Q: The target is a CBS domain-containing protein from Cystobacterineae.

Target sequence: MLTVDELMTRELVTLKEDDDIVRGDDLLAEYDIRHLPVVKDGKLVGLVSHRDLIRALARHERSPGSPPLQVRDIMTRAPETLRPRSSVREAIHKLLDRKFGCVPVVEDGDRLVGILTETDLIRLAGRLLDKDERH

Starting minibinder: MSEEERRKYEYSRGLLEKLTRRYVRSLRKAKEELEYLMSYVKENRPEKYEELKEIFEKLLKKYEEELGEEEKRNS

Predicted structure:
Amino acid sequence: MLTVDELMTRELVTLKEDDDIVRGDDLLAEYDIRHLPVVKDGKLVGLVSHRDLIRALARHERSPGSPPLQVRDIMTRAPETLRPRSSVREAIHKLLDRKFGCVPVVEDGDRLVGILTETDLIRLAGRLLDKDERH
Amino acid sequence: MSEEERRKYEYSRGLLEKLTRRYVRSLRKAKEELEYLMSYVKENRPEKYEELKEIFEKLLKKYEEELGEEEKRNS
């Protein structure tokens, strides 16, 4: 049975709650990604997507003079998560049927160890083809 | 509206436009990569295509829906 730890992205780019949204945009652009976990002391506290930044800016633009937005102001708190030993079937359900764009992967104590995205599902398909083509 | 407030407003609108264009570009790239993979698997590994078809089609539909939403917002 294929498990989440065999597929997840382990090279994590993260935000802090008191980062501003410009920092979030810089990271999304630099790493060509669409989702950023929010962590405090290695523990997951939220999730921010590229789409979340767009929607927040659209709302903020209509209110000139408002204070700058921080990550804590826009992040999804208590996002749904997976564990490393969760089945890939559960992950596919969350990403495709529940339509989450990203699902963080946590160990005990909410320690962030990975992230699973739609791009990871595409990469899985590519890897399965490469393995079967050996020999 | 003060000059400072107008400057902040114009900067924020510019950032929103950049963010939106980059998001749309990222989704189109992901959709194109998926379509290439789907075609490759269908042509070269039809048994595997049948195993992955539902996943491929759901993901493709999700990208198309997200792109459609952003195109409506920009029209």
């Amino acid at each position: 049975m294929l498990t989440v730890d065999e597929l997840m992205t382990r090279e994590l780019v993260t935000l802090k709650e008191d980062d501003d949204i410009v920092r979030g945009d810089d990271l999304l652009a630099e790493y060509d990604i669409r989702h950023l976990p929010v962590v405090k002391d290695g523990k997951l506290v939220g999730l921010v997507s590229h789409r979340d930044l767009i929607r927040a800016l659209a709302r903020h633009e209509r209110s000139p003079g408002s204070p700058p937005l921080q990550v804590r102001d826009i992040m999804t708190r208590a996002p749904e998560t997976l564990r490393p030993r969760s089945s890939v079937r559960e992950a596919i359900h969350k990403l495709l049927d529940r339509k989450f764009g990203c699902v963080p992967v946590v160990e005990d104590g909410d320690r962030l160890v990975g992230i699973l995205t739609e791009t990871d599902l595409i990469r899985l398909a590519g890897r399965l083809l490469d393995k079967d083509e050996r020999h | 509206m003060s000059e400072e407030e107008r400057r902040k407003y114009e900067y924020s609108r510019g950032l929103l436009e950049k963010l939106t264009r980059r998001y749309v570009r990222s989704l189109r790239k992901a959709k194109e990569e998926l379509e290439y993979l789907m075609s490759y698997v269908k042509e070269n590994r039809p048994e595997k295509y049948e195993e992955l078809k539902e996943i491929f089609e759901k993901l493709l539909k999700k990208y198309e829906e997200e792109l459609g939403e952003e195109e409506k917002r920009n029209s």

All structures and binding outcomes here are computed predictions, not measurements.

The first step mutates the binder with Y9I/L16Y/L19Q/K62L. On helix 1, Y9 touches target E61, L16 target I54, L57 and A58, and L19 target D25, H50 and L53. On helix 2, K62 pairs with target E118. Does this affect binding?

A: It seems to: predicted binding weakens greatly. The binder cannot be placed reliably, so no contacts explain the drop. The starting design remains the current lead.

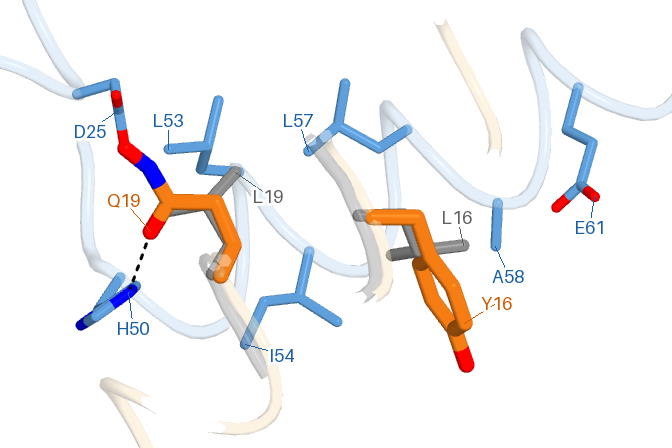
L19Q and L16Y near target D25, H50, I54 and L57, with old side chains gray, new ones orange and target residues blue. Each close-up shows one of several predicted models, with close polar atoms joined by dashes; the text counts only contacts that most of the models share.

Q: How does L16F/Y23H/L27W compare with the current lead? Besides L16, it changes Y23, which lies against target R34, H50, R51 and I54, and L27, which meets target R34.

A: It probably underperforms by a wide margin, again without a dependable pose. Both steps put an aromatic ring at binder position 16, so crowding is possible, though unproven.

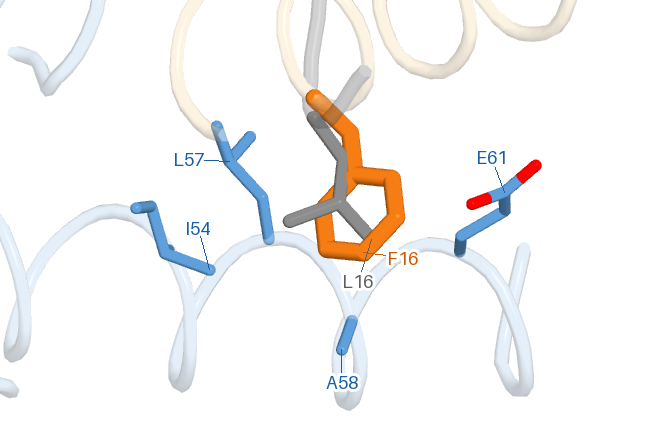
L16F beside target I54, L57 and A58.

Q: How does Y23G/R45G/E69N stack up? Along with Y23, it replaces loop residue R45 and helix 2's E69, salt-bridged to target D132 and R51 respectively.

A: Far behind in predicted binding, with no trustworthy structure. Glycine removes the side chains at positions 23 and 45 and may also loosen helix 1.

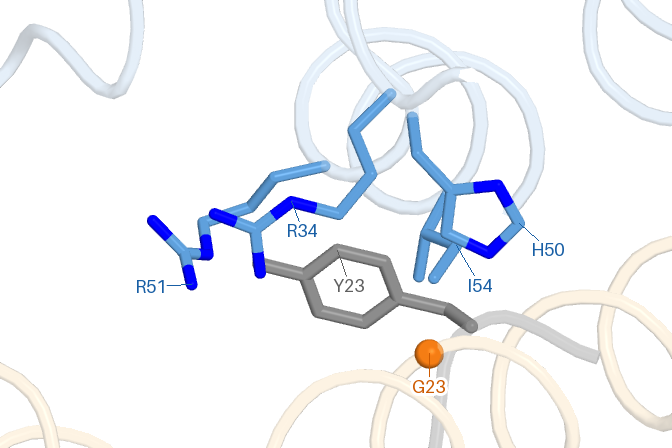
Y23G among target R34, H50, R51 and I54.

Q: Does R22H/L34W/L59M/R73F retain less affinity? Binder R22 pairs with target D25, L34 and L59 both touch target I122, and R73 grazes target I54.

A: Yes, it is predicted to retain less. F73 gains contact with target I54, R55 and A58, and W34 still meets I122, but H22 loses the salt bridge and M59 leaves I122. Those losses may outweigh the added packing.

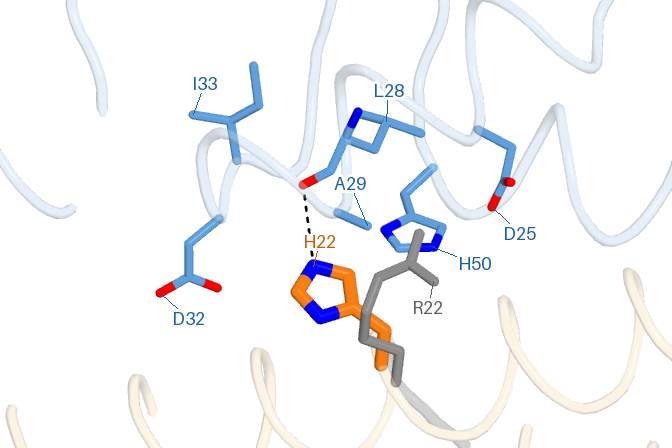
R22H near target D25, A29 and H50.

Q: What's the outcome of Y9K/S12Y/L15K/L19S, all on helix 1? Y9 touches target E61, S12 brushes target H60, and both leucines lie against target D25.

A: A large predicted improvement, making this the current lead. K9 and K15 form salt bridges with target E61 and D26 respectively, Y12 covers target L57, H60 and E61, and S19 hydrogen-bonds to target D25 and H50. This acidic stretch plausibly prefers positive or small polar partners to leucines, though no mutation can be credited alone.

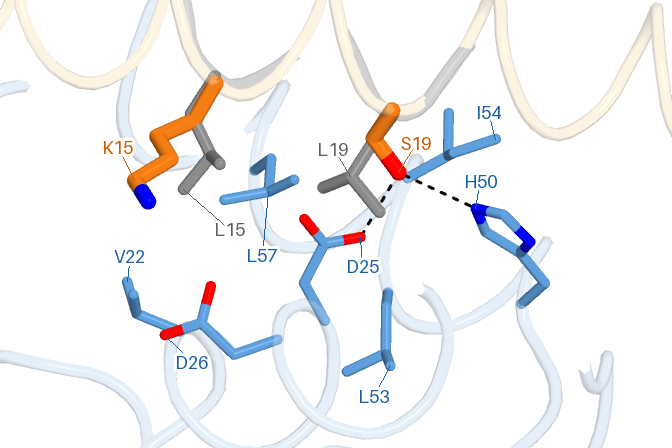
L19S and L15K near target D25, D26, H50 and L57.

Q: If we make K9F/R13K/R22K/L52E, do we lose affinity? K9 and R13 pair with target E61 and R22 with target D25, while L52 has no steady partner.

A: Yes, modelled affinity falls. E52 gains a salt bridge to target R89, but F9, K13 and K22 touch the target without their former bridges. Lysine keeps arginine's charge yet may lack the reach needed here.

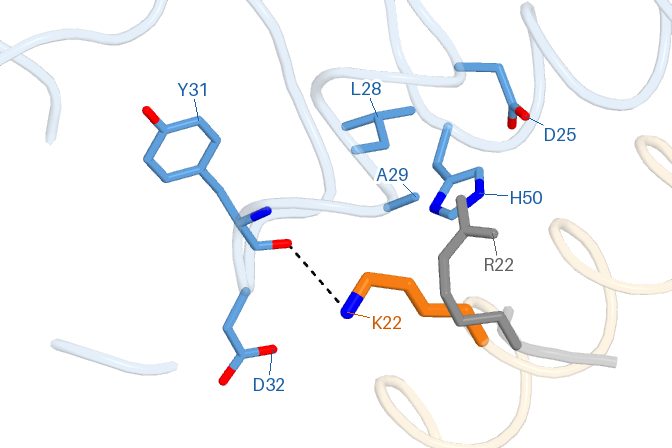
R22K near target D25, L28, A29 and H50.

Q: Does E5D/R13N/S26W/V41E affect binding? E5 touches target G65, R13 pairs with target E61, S26 hydrogen-bonds to target R34, and V41 meets target L129.

A: It doesn't appear to in the prediction, so the current lead stays. D5 shifts to target P64, while N13, W26 and E41 keep their neighbors. The lost salt bridge and hydrogen bond may be dispensable, or offset elsewhere.

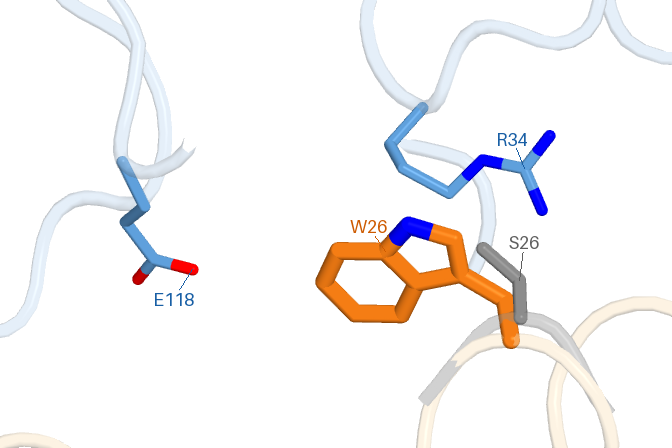
S26W with target R34 and E118.

Q: Evaluate K15R/E17K/K48I/Y63L. K15 pairs with target D26, E17 has no stable contact, K48 skims target D132, and Y63 hydrogen-bonds to target E118.

A: It probably matches the current lead and isn't kept. R15 bridges both target D25 and D26, L63 nearly loses target E118, and K17 and I48 make little or no contact. A gain and a loss may cancel.

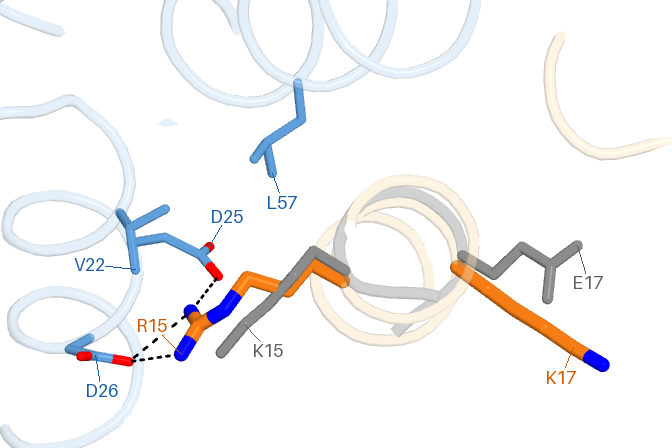
K15R and E17K with target V22, D25, D26 and L57.

Q: Where does E5D/K9H/E66A stand? E5 meets target G65, K9 bonds to target E61's side chain and backbone, and E66 only just reaches target R51.

A: Roughly level in predicted binding, so nothing carries forward. H9 still touches target E61 without either bond, while D5 and A66 hardly engage. The bonds from binder K9 therefore seem nonessential.

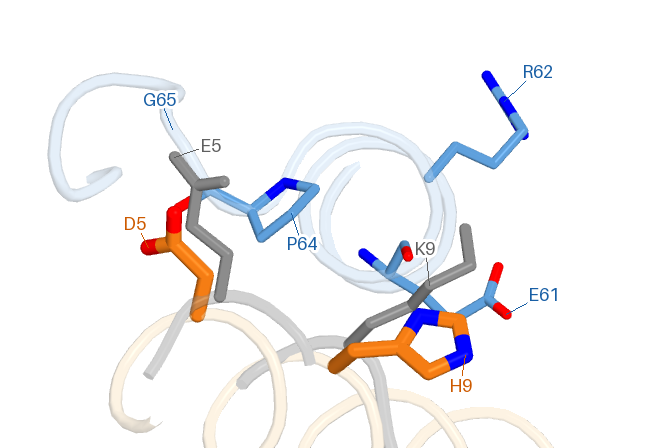
K9H and E5D near target E61, P64 and G65.

Q: Does A30S/V41A/Y63F hold less affinity? A30 grazes target R34, V41 touches target L129, and Y63 hydrogen-bonds to target E118.

A: No, it is predicted to hold more and becomes the current lead. S30 hydrogen-bonds to target R34, A41 keeps L129, and F63 trades its hydrogen bond for contact with target I122. Binder L37 and K48 also reach target L129, perhaps because the smaller alanine lets them settle closer. The individual contributions aren't separable.

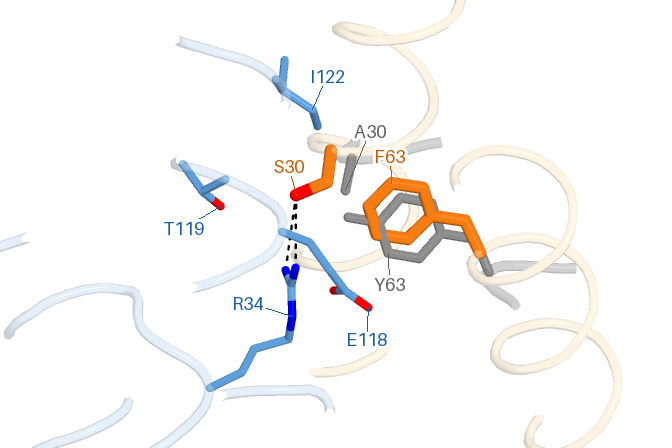
Y63F and A30S with target R34, E118 and I122.

Q: What comes of R13K/S30A/K58Y/L59F? R13 pairs with target E61, S30 bonds to target R34, K58 pairs with target D97, and L59 rests against target L96 and E118.

A: A reduction in predicted binding. Both salt bridges and the serine's hydrogen bond disappear, and F59 leaves target L96. Y58 bonds to that leucine's backbone, apparently too little compensation.

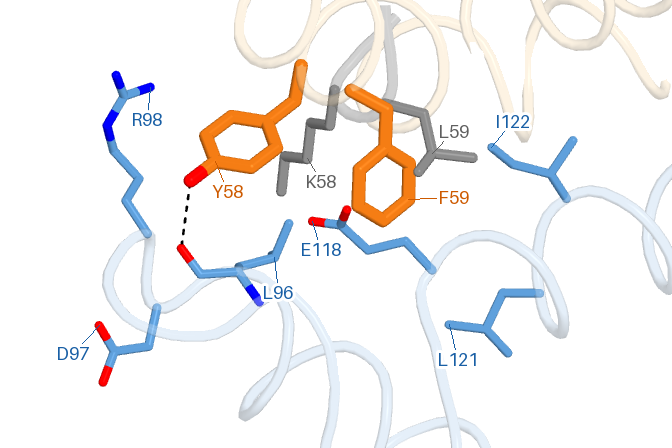
L59F and K58Y near target L96, D97 and E118.

Q: Would R7E/E17R/E70T cost affinity? Binder R7 and E17 have no lasting contacts, while E70 pairs with target R51.

A: No, computed affinity is kept, and the current lead is unchanged. None of the new residues holds the target, but binder E66 picks up a bridge to target R51, possibly standing in for E70.

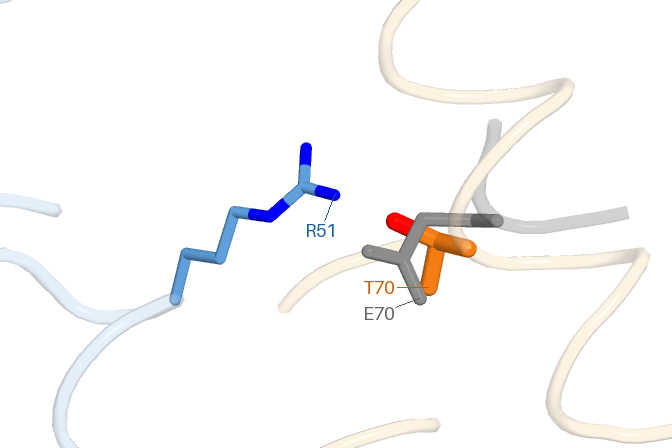
E70T beside target R51.

Q: Tell me whether S19W/S26G/K58Y/E71K affects binding. S19 bonds to target D25 and H50, S26 to target R34, and K58 to target D97; E71 has no regular partner.

A: It seems to: predicted binding weakens sharply. W19 spreads across target I21, V22, L53, I54 and L57, yet binder K9, K15 and position 58 lose their salt bridges. G26 keeps only a backbone bond, and K71 stays unengaged. The bulky tryptophan may displace helix 1, so extra contact need not mean a better fit.

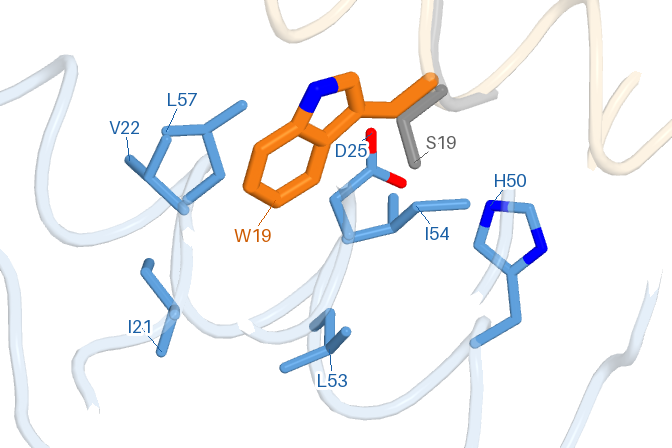
S19W among target V22, D25, H50, L53 and L57.

Q: How does L16I/S26M/L37M/Y40R perform? L16 sits on target I54, L57 and A58, S26 bonds to target R34, L37 touches target I122, G126 and L129, and Y40 bonds to target E133.

A: It probably underperforms the current lead. R40 bridges target D130 and E133, but I16 loses target I54, M37 keeps only G126, and binder positions 26 and 30 stop hydrogen-bonding to R34. Leucine's shape may matter as much as its hydrophobicity.

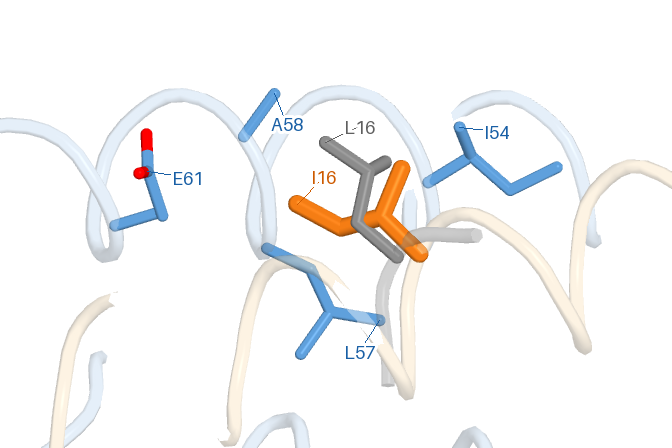
L16I beside target I54, L57, A58 and E61.

Q: How does Y12F/Y23R/L59K/E69Q stack up? Y12 covers target L57, H60 and E61, Y23 lies by target R34 and R51, L59 meets target L96, and E69 pairs with target R51.

A: Behind the current lead in predicted binding. F12 keeps its contacts and K59 gains a bridge to target E118. However, R23 leaves target R34 and puts positive charge near R51, just as Q69 gives up its bridge there. Repulsion is a plausible cause.

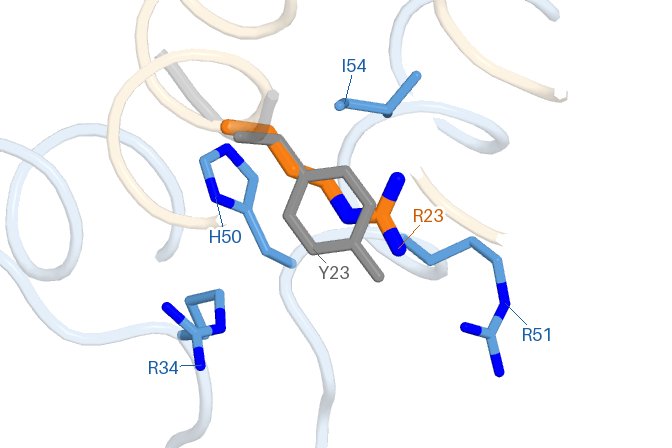
Y23R among target R34, H50, R51 and I54.

Q: Does E5Y/R45K/K58N retain less affinity? E5 touches target G65, R45 bonds to the backbone of target L129 and D132, and K58 pairs with target D97.

A: No, expected affinity is about the same, and the current lead stays. Y5 meets target P64, K45 keeps the L129 bond, and N58 touches target L96 without the bridge. That suggests losing the D97 pairing doesn't alone explain the drops involving K58Y.

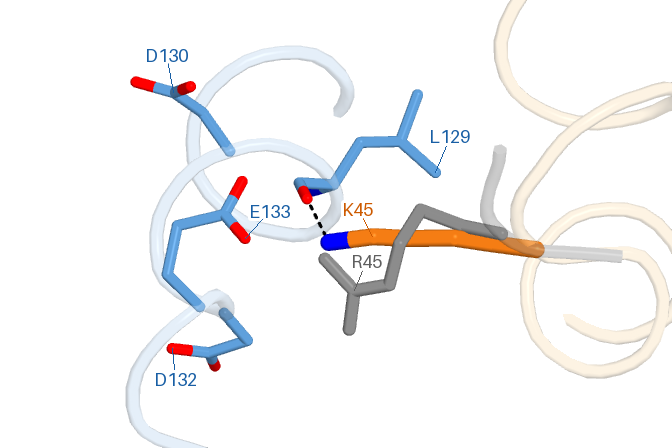
R45K near target L129 and D132.

Q: What's the result of R22W/Y23I/S26R/K62R? R22 pairs with target D25, Y23 and S26 both contact target R34, and K62 bonds to target E118 and the backbone of L95 and F100.

A: A predicted reduction in binding. W22 loses the bridge, and I23 retains only target H50 and I54. R26 and R62 pair with target D32 and E118 but sit near the positive R34 and K99, and position 62 loses its backbone bonds. Lost contacts and repulsion may both contribute.

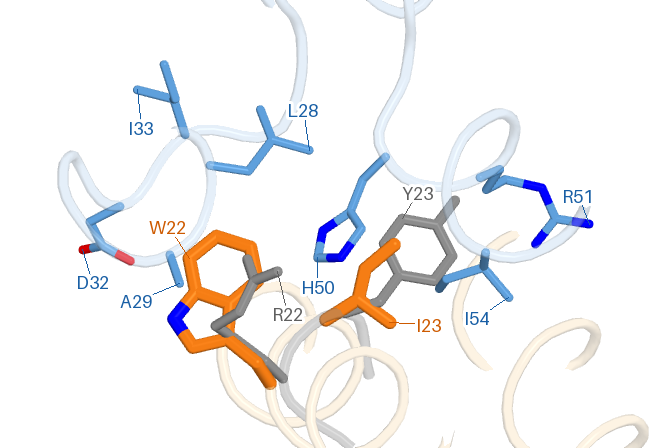
R22W and Y23I near target A29, D32, H50 and I54.

Q: Do we lose affinity with R13N/K62H/E69Q/E70V? R13 pairs with target E61, K62 with target E118, and both glutamates with target R51.

A: No, predicted affinity holds, without displacing the current lead. N13 still touches target E61, H62 and Q69 hydrogen-bond to target E118 and R51 respectively, and V70 disengages. Binder E66 again bridges to R51, so substitute polar contacts seem sufficient.

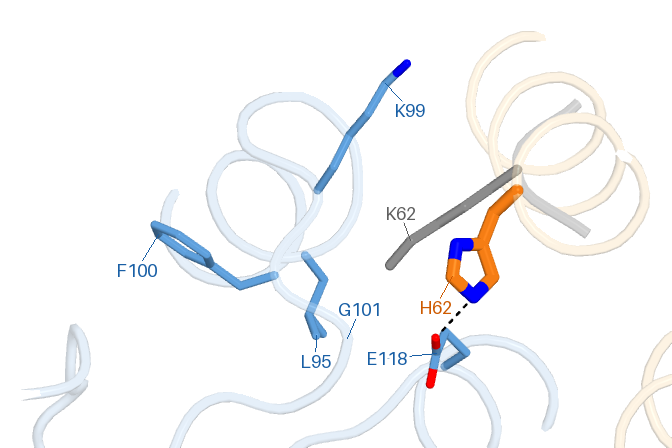
K62H near target L95, K99, F100 and E118.

Q: Which design is best overall?

A: The one carrying Y9K/S12Y/L15K/L19S and A30S/V41A/Y63F. It is predicted to bind far better than the start, with a confidently modelled interface.

Final sequence: MSEEERRKKEYYRGKLEKSTRRYVRSLRKSKEELEYLMSYAKENRPEKYEELKEIFEKLLKKFEEELGEEEKRNS

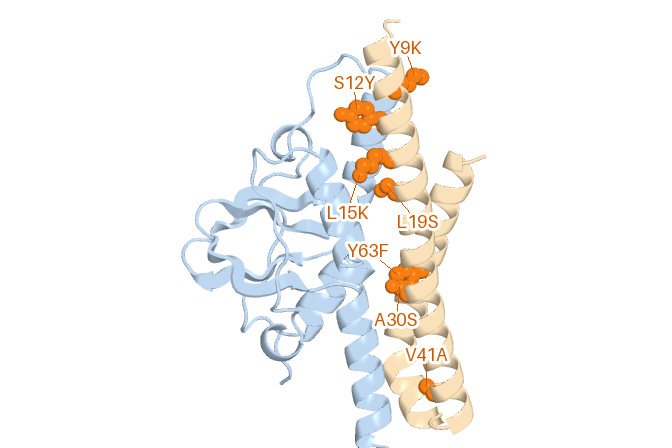
The whole final complex, with the target pale blue, the binder pale orange and side chains that differ from the start as orange spheres.

Q: What does this target want from a binder?

A: Every step combines mutations, so preferences at single positions are inferences. On binder helix 1, the predictions favor a small polar S19 flanked by a positive residue at 15 and arginine at 22, facing target D25, D26 and H50. They also favor an aromatic at 12 and leucine at 16 around target L57, tyrosine at 23 between target R34 and R51, and serine at 30 bonding to R34.

Farther along, they favor nonpolar L37, A41, L59 and F63 against the target surface bearing L96, I122 and L129. Position 62 suits a polar partner for target E118, and the end of helix 2 an acid near target R51, though its exact position seems flexible.

The predictions argue against bulky residues at binder positions 16 and 19, replacing R22 or Y23, and putting more positive charge from helix 1 beside target R34 and R51.